# Fitting a minibinder to a plant glutaredoxin

The starting design is a 64-residue minibinder that rests its strands, a helix and a loop against Glutaredoxin-C2 from Arabidopsis thaliana.

Target sequence: MAMQKAKEIVNSESVVVFSKTYCPYCVRVKELLQQLGAKFKAVELDTESDGSQIQSGLAEWTGQRTVPNVFIGGNHIGGCDATSNLHKDGKLVPLLTEAGAIAGKTATTSA

Starting binder sequence: QLVVRFKIPKDYYRIIMYRREGKRLVKIRDLRIPKNSKDAEEVREFEERLKNGDEEGFEFIEEN

Structure prediction before any mutation:
């Protein structure tokens, strides 16, 4: 039930961040996405009535029980380090663009 | 860069987070987590990691 709910959320949104409101790493990821102009849904597991069940479902599905737990275009990205490393490698913005989360990135102005 | 400050009163952890906008800090989170809650251990672990680590994208302000 909770794993299916997590999959439904992930598949209905271009970018999903499973998060806790008090987690600085979760906030860092959300701030990075905002700086890049990306649309995303944050699911705050500490405020959801079934948050612990969703978190357990994510662990069973992906092998990752920690937050932030990031999905782009329905694909499991990982946590704060994984997301930040993709950005450092110049790979995050293309992934966000491909998923439809960024509509006006500066790469389209390469003239 | 995310600026993180922890305050630890007797009954709860207080976590304050700011976004740096040029020369100013804009508060974006100000949370109180009771020390007897299920979240308290995780909050303490976050504080310890930020206090002790070279975490990219974070600036830690230690309470005096």

The target's Tyr22 sits among the binder's Ile15, Met17, Leu31, Ile33, Val43 and Phe46, and hydrogen-bonds to its Asp39 and Glu42. Nearby, target Pro24, Tyr25 and Val27 meet more hydrophobic side chains, while target Lys20, Glu31 and Lys88 form salt bridges.

Every structure and effect on binding here is a computed judgment from a model of the interface, not a measurement. Each variant is compared with the parent sequence, the best design so far, and its substitutions carry forward only if it improves on that parent.

## 1. M17F/V43A

What does M17F/V43A do around target Tyr22? Binder Met17 and Val43 both touch that ring, and Met17 also meets target Pro24 and Val27.

Prediction: Computed binding goes down. The pose shifts, Phe17 keeps only target Pro24 and Val27, and Ala43 makes no lasting contact. Thinner packing around the tyrosine may be the cost.

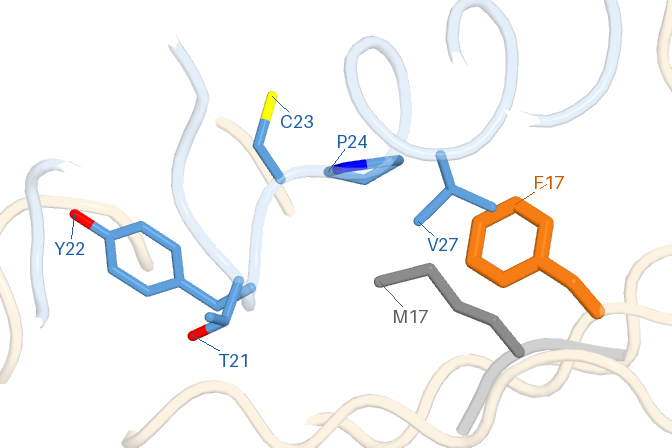
M17F beside target Tyr22, Pro24 and Val27, with the old side chain gray, the new one orange and target residues blue. Throughout, dashed lines are the polar contacts of just the one model drawn; the text counts only contacts that most of the models share.

## 2. L2Y/R29N/E56Q/F58L

How does L2Y/R29N/E56Q/F58L fare? Binder Leu2 touches target Pro24 and Val27, Arg29 touches that same valine, and Glu56 pairs with target Lys88. Phe58 covers target Pro24, Tyr25 and Arg28.

Prediction: The set is expected to hurt. Leu58 keeps its partners, and hydrogen bonds link Tyr2 to target Glu31 and Gln35, Asn29 to the target's Thr21 backbone, and Gln56 to target Asp81. These may not repay the lost salt bridge and hydrophobic contacts.

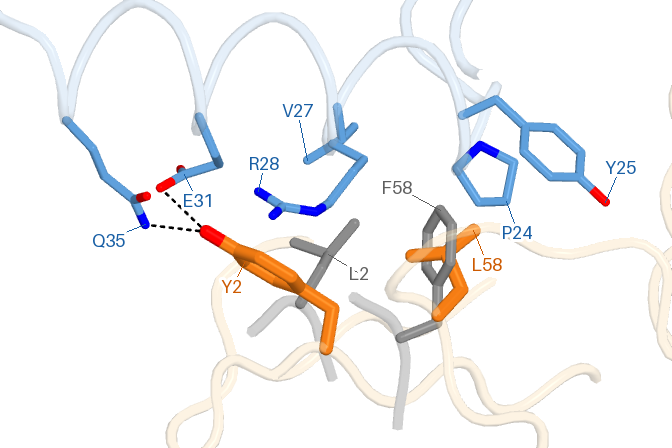
L2Y and F58L near target Pro24, Tyr25, Arg28, Glu31 and Gln35.

## 3. K7R/F46N

Does K7R/F46N make a difference? Binder Lys7 has no regular target partner, while Phe46 spans target Tyr22 through Tyr25.

Prediction: The pair is predicted to be tolerated, without improving on the parent. Arg7 stays off the interface, and Asn46 still meets target Pro24 and Tyr25, suggesting that position 46 can do without a ring.

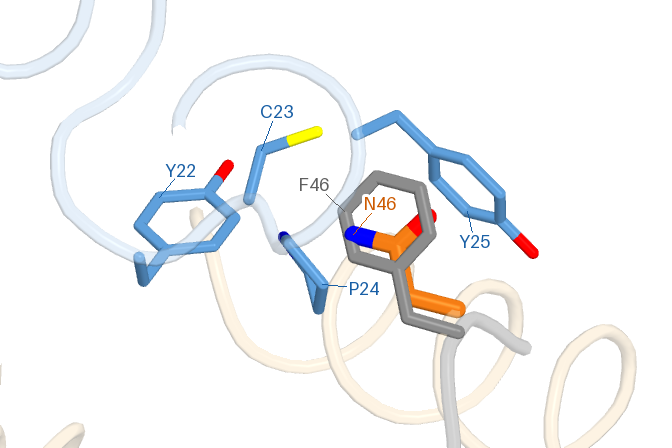
F46N against target Tyr22, Cys23, Pro24 and Tyr25.

## 4. V4Y/M17A

What if V4Y/M17A moves bulk from one strand to another? Binder Val4 touches target Pro24, and Met17 lies across target Tyr22, Pro24 and Val27.

Prediction: Computed binding drops sharply. The model cannot place the binder reliably, so new contacts cannot be read. Alanine may leave a central hollow, tyrosine may crowd the proline, or both.

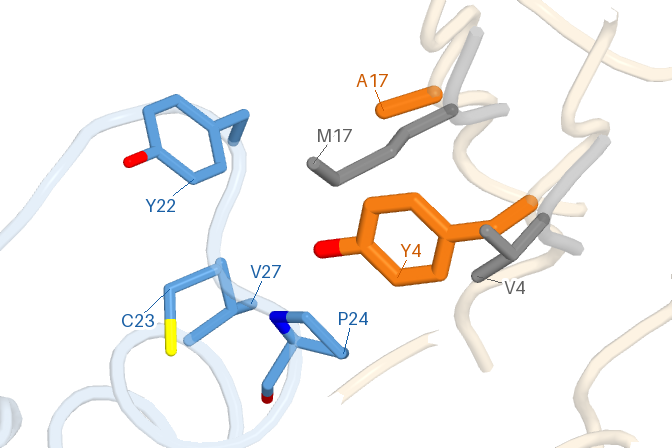
M17A and V4Y near target Tyr22, Cys23, Pro24 and Val27, with the old binder laid onto the new pose.

## 5. V4I/I33Y

How do the larger side chains of V4I/I33Y fit? Binder Val4 rests on target Pro24, and Ile33 on target Tyr22.

Prediction: They are expected to hurt. Both keep their partners, and Tyr33 also reaches target Asp46. However, binder Glu42 and Phe46 stop packing against target Tyr22, so the added bulk may disturb that cluster.

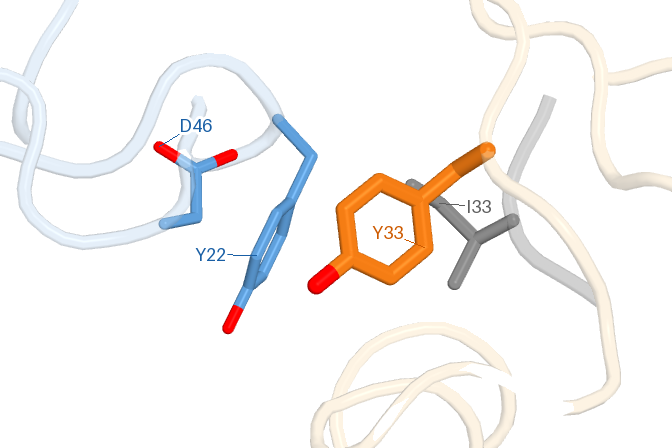
I33Y beside target Tyr22 and Asp46.

## 6. L2I/D30V/L31V/E42D

What comes of L2I/D30V/L31V/E42D? Binder Leu2 meets target Pro24 and Val27, Leu31 meets target Thr21 and Tyr22, and Asp30 has no stable contact. Glu42 forms a salt bridge with target Lys20 and a hydrogen bond with target Tyr22.

Prediction: The combination is predicted to be damaging. Asp42 preserves both links and Val30 stays uninvolved, but Ile2 moves to target Arg28 and Val31 keeps only target Tyr22. Binder Ile15 and Leu50 also lose contacts, which suggests looser packing.

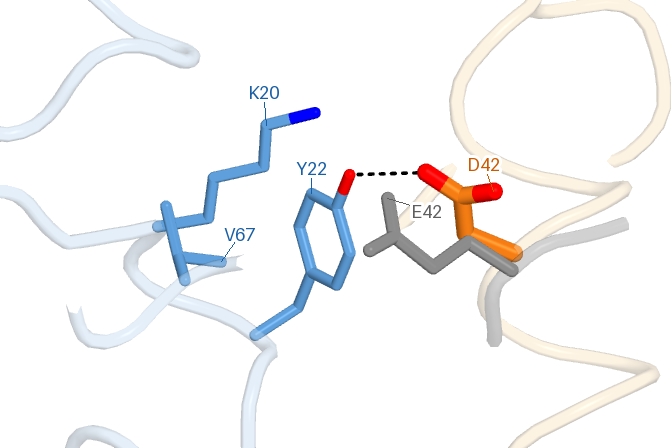
E42D with target Lys20, Tyr22 and Val67.

## 7. L31M/F58I

Does L31M/F58I alter the fit? Binder Leu31 lies against target Thr21 and Tyr22, and Phe58 against target Pro24, Tyr25 and Arg28.

Prediction: Computed binding is about unchanged. Met31 retains target Tyr22, and Ile58 retains target Tyr25 and Arg28. A branched hydrophobic side chain seems adequate at position 58 here.

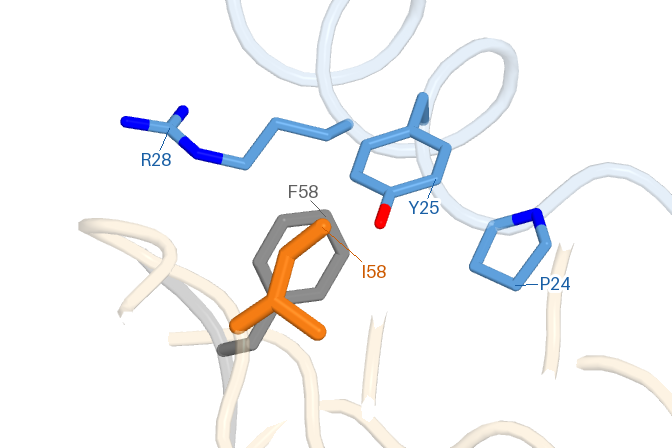
F58I near target Pro24, Tyr25 and Arg28.

## 8. M17F/D39R/R49N/E55L

Where does M17F/D39R/R49N/E55L lead? Binder Met17 covers target Tyr22, Pro24 and Val27. Asp39 hydrogen-bonds to target Tyr22, and Arg49 to target Tyr25, which binder Glu55 also touches.

Prediction: Computed binding falls. Arg39 gains a salt bridge to target Asp46, and Leu55 meets target Pro24 and Tyr25. Yet both hydrogen bonds disappear and Phe17 misses target Tyr22, losses that may outweigh the gains.

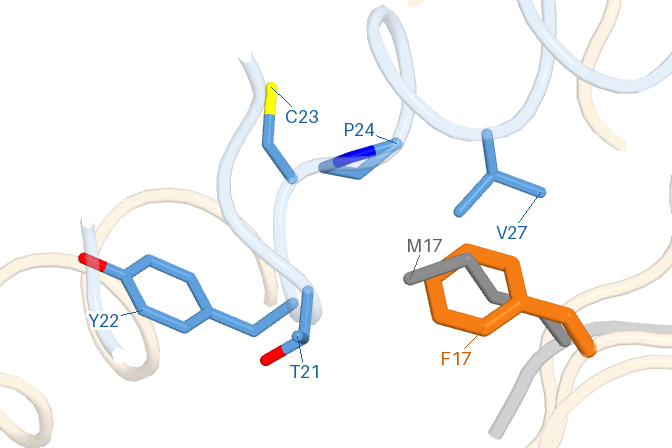
M17F alongside target Tyr22, Pro24 and Val27.

## 9. D39A/E42M

What happens when D39A/E42M makes the helix less acidic? Binder Asp39 and Glu42 both hydrogen-bond to target Tyr22, and Glu42 pairs with target Lys20.

Prediction: This is expected to hurt. Both new side chains touch target Tyr22, and Met42 adds target Cys23. Neither replaces the polar links, the likely reason for the decline.

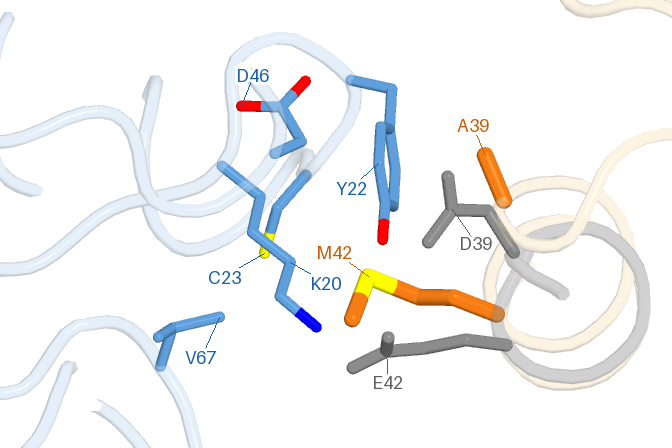
E42M and D39A around target Lys20, Tyr22, Cys23 and Asp46.

## 10. R29Y/L31R

How does the third strand respond to R29Y/L31R? Binder Arg29 touches target Val27, close to the like charge of target Lys30. Leu31 meets target Thr21 and Tyr22.

Prediction: The pair is predicted to be damaging. Tyr29 packs and hydrogen-bonds with target Thr21 and Tyr22, but Arg31 finds no lasting partner. Giving up a hydrophobic residue at position 31 may be responsible.

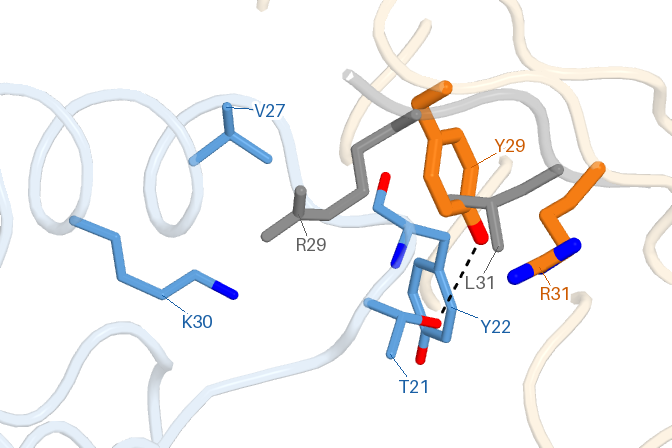
R29Y and L31R near target Thr21, Tyr22, Val27 and Lys30.

## 11. R49Y/G57R

What is the effect of R49Y/G57R? Binder Arg49 lies against target Tyr25 and hydrogen-bonds to it, while Gly57 only grazes target Arg28.

Prediction: Computed binding goes down. Arg57 pairs with target Asp81, but Tyr49 hardly reaches target Tyr25, and binder Glu42 loses its hydrogen bond to target Tyr22. A peripheral salt bridge may not offset disruption at the centre.

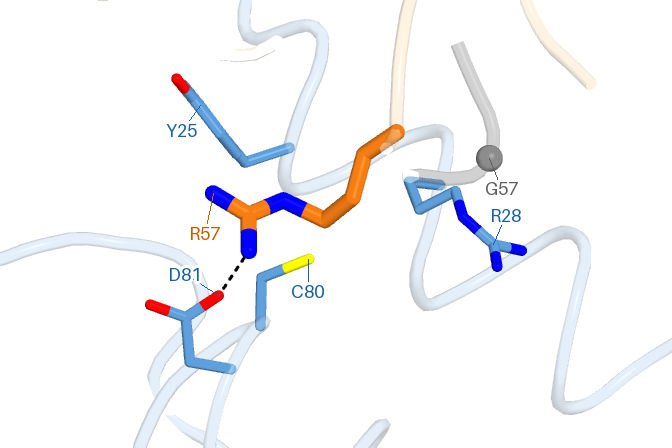
G57R with target Tyr25, Arg28, Cys80 and Asp81.

## 12. M17F/G57W

What do the added rings of M17F/G57W bring? Binder Met17 contacts target Tyr22, Pro24 and Val27, and Gly57 brushes target Arg28.

Prediction: They are predicted to be tolerated, with no net gain. Trp57 spreads over target Arg28, Cys80, Asp81 and Ser84. Meanwhile Phe17 misses target Tyr22, and binder Leu2 and Val4 leave target Pro24, so gains and losses may cancel.

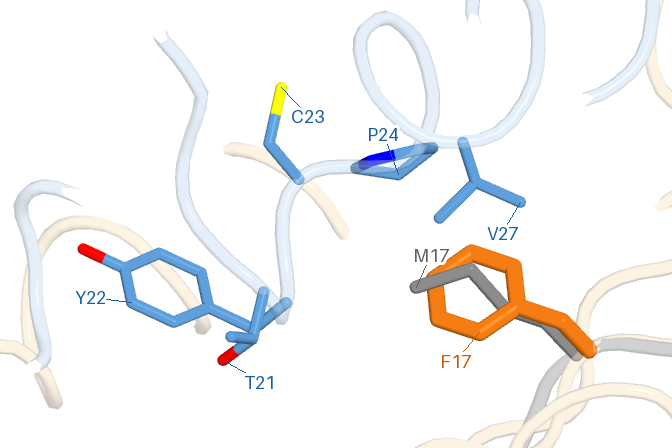
M17F facing target Tyr22, Pro24 and Val27.

## 13. E42A/F58W

How does E42A/F58W play out? Binder Glu42 engages target Lys20 and Tyr22, and Phe58 sits on target Pro24, Tyr25 and Arg28.

Prediction: It is expected to hurt badly, and no dependable binding arrangement emerges. Alanine cannot make glutamate's polar links and tryptophan may be too bulky, but their effects cannot be separated.

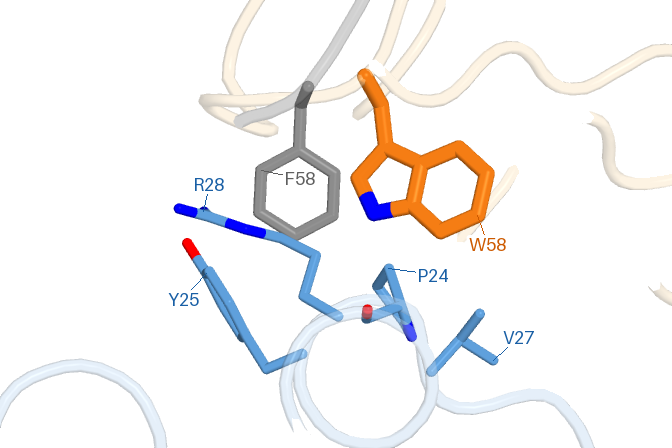
F58W near target Pro24, Tyr25, Val27 and Arg28.

## 14. G57D/F58V

Does reshaping the loop with G57D/F58V matter? Binder Gly57 skims target Arg28, which Phe58 contacts along with target Pro24 and Tyr25.

Prediction: Computed binding holds about level. Val58 gives up target Pro24, while Asp57 hydrogen-bonds to target Ser84 and makes a backbone hydrogen bond with target Arg28. Repulsion from nearby target Asp81 may offset those additions.

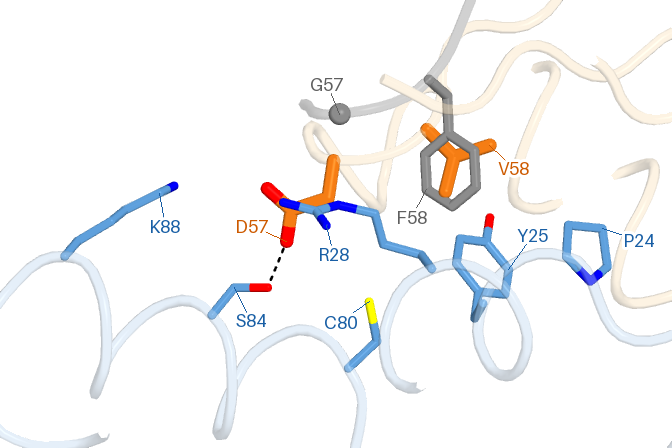
F58V and G57D beside target Pro24, Tyr25, Arg28 and Ser84.

## 15. R29Q/L31N/E42Y/F58M

What follows from R29Q/L31N/E42Y/F58M? Binder Arg29 touches target Val27, Leu31 meets target Thr21 and Tyr22, and Glu42 links to target Lys20 and Tyr22. Phe58 covers target Pro24, Tyr25 and Arg28.

Prediction: The set is predicted to be damaging. Met58 keeps its partners, Gln29 hydrogen-bonds to the target's Thr21 backbone, and Asn31 touches target Tyr22. Tyr42 now hydrogen-bonds to target Gln55 and Arg65. Losing the salt bridge to target Lys20 and the hydrogen bonds to target Tyr22 plausibly explains the drop.

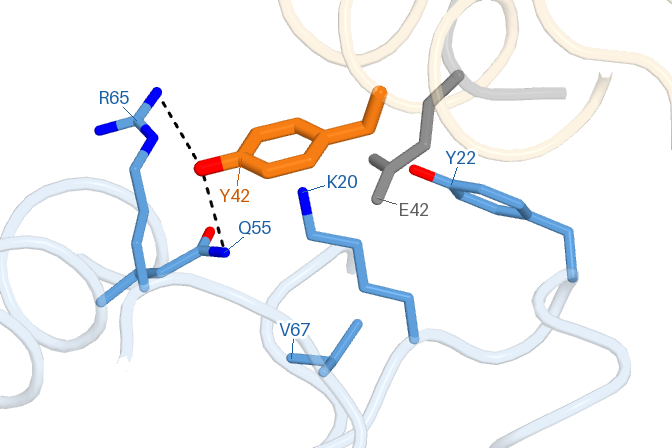
E42Y among target Lys20, Tyr22, Gln55 and Arg65.

## 16. L2I/M17F/D30S/F46I

How does the interface take L2I/M17F/D30S/F46I? Binder Leu2 and Met17 share target Pro24 and Val27, with Met17 also on target Tyr22. Phe46 spans target Tyr22 through Tyr25, and Asp30 has no regular partner.

Prediction: Computed binding goes up, and this variant becomes the parent sequence. Ile2 meets target Val27, Arg28 and Glu31, Ile46 meets target Tyr22 and Pro24, and Ser30 stays uninvolved. Unlike in earlier variants, Phe17 reaches target Tyr22 as well as Pro24 and Val27. The smaller residue at 46 may make room for its ring, though no substitution can be credited alone.

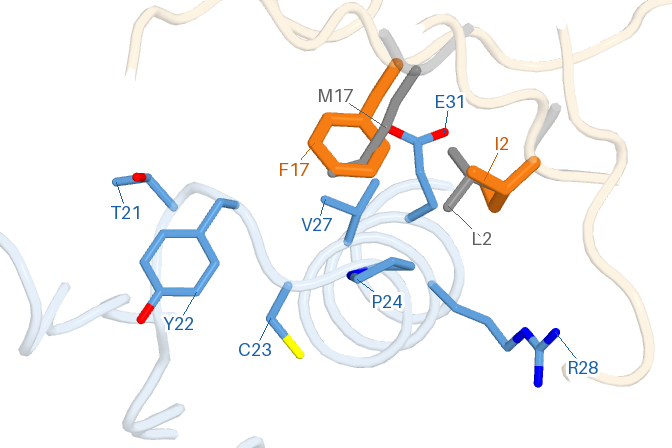
M17F and L2I against target Tyr22, Pro24, Val27, Arg28 and Glu31.

## 17. I16T/F17M/E42D/V43A

What does I16T/F17M/E42D/V43A do to the new parent? Binder Phe17, Glu42 and Val43 all touch target Tyr22. Phe17 also covers target Pro24 and Val27, Glu42 pairs with target Lys20, and Ile16 is off the interface.

Prediction: It is expected to hurt. Met17 and Asp42 keep the same partners and Thr16 gains none, but Ala43 scarcely reaches target Tyr22. The smaller side chains probably enclose that ring less snugly.

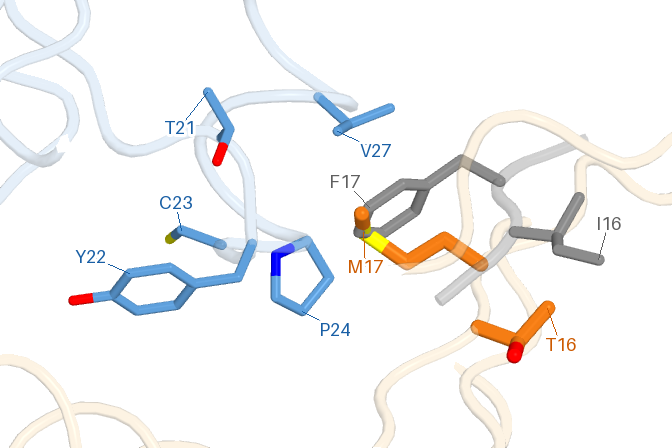
F17M and I16T with target Tyr22, Pro24 and Val27.

## 18. P9L/L31V

Does P9L/L31V shift the balance? Binder Pro9 lies in a loop with no consistent target contact, and Leu31 touches target Thr21 and Tyr22.

Prediction: The pair is expected to help slightly and is carried forward. Leu9 remains off the interface, and Val31 keeps only target Thr21. The contacts do not explain this small gain.

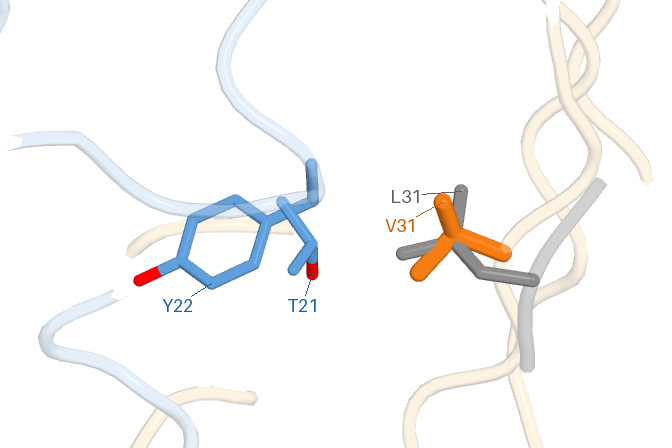
L31V beside target Thr21 and Tyr22.

## 19. K10P/R32L

What about K10P/R32L? Neither binder Lys10, in a loop, nor Arg32, on the third strand, is in regular contact with the target.

Prediction: The pair is predicted to be advantageous and joins the parent sequence. Neither new residue engages the target, but binder Arg29 gains a salt bridge to target Glu44. The effect is presumably indirect, perhaps through proline stiffening the loop.

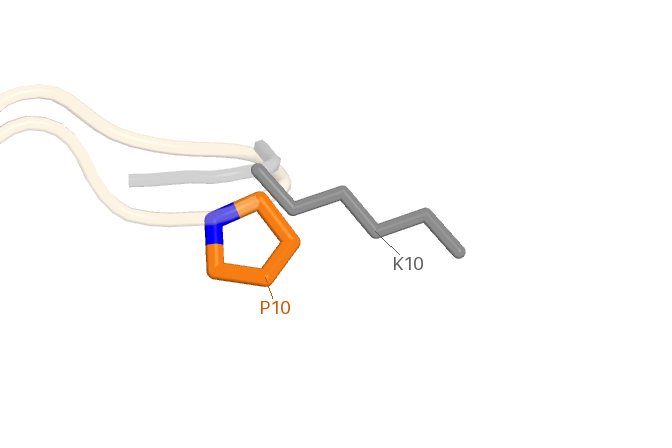
K10P, with no target residue close enough to be drawn.

## What the predictions favor

The best design is variant 19, which carries L2I/P9L/K10P/M17F/D30S/L31V/R32L/F46I. Its predicted binding is far better than the starting design's, and its interface is modelled with confidence.

Final binder sequence: QIVVRFKILPDYYRIIFYRREGKRLVKIRSVLIPKNSKDAEEVREIEERLKNGDEEGFEFIEEN

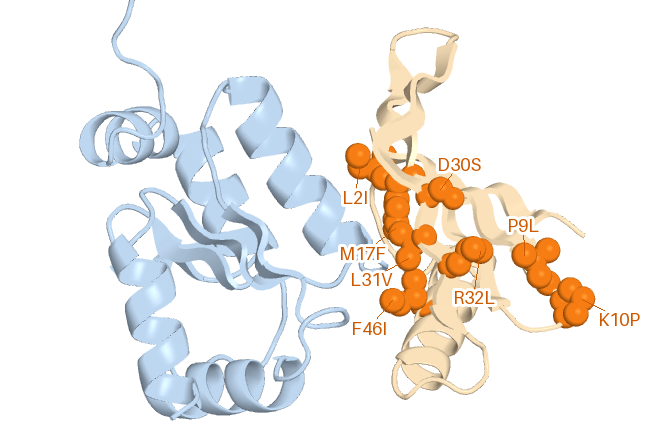
The final complex, with the target pale blue, the binder pale orange and side chains that differ from the start as orange spheres.

The predictions favor a close hydrophobic fit around target Tyr22, Pro24 and Val27. Binder Phe17 spans this patch, with Ile15, Ile33, Val43 and Ile46 around the tyrosine and Ile2 and Ile28 beside the valine. Context seems to matter, since phenylalanine at 17 arrives with a gain only alongside L2I/D30S/F46I.

They also favor polar partners around that patch: binder Asp39 and Glu42 for target Tyr22, Glu42 for target Lys20, and Arg19 and Arg29 for target Glu31 and Glu44 respectively. Target Tyr25 meets binder Glu55 and a hydrophobic residue at 58, where phenylalanine, isoleucine and valine all appear workable. Positions off the interface, such as binder 10 and 32, can contribute too.

The clearest thing to avoid is replacing binder Glu42, since every variant that does so lowers computed binding, even with aspartate. Alanine at binder position 17 or 43, extra bulk at 4 or 33, arginine or asparagine at 31, and tryptophan at 58 also look risky, although each is seen only together with other substitutions. New contacts at the rim are not expected to make up for a poorer fit around target Tyr22.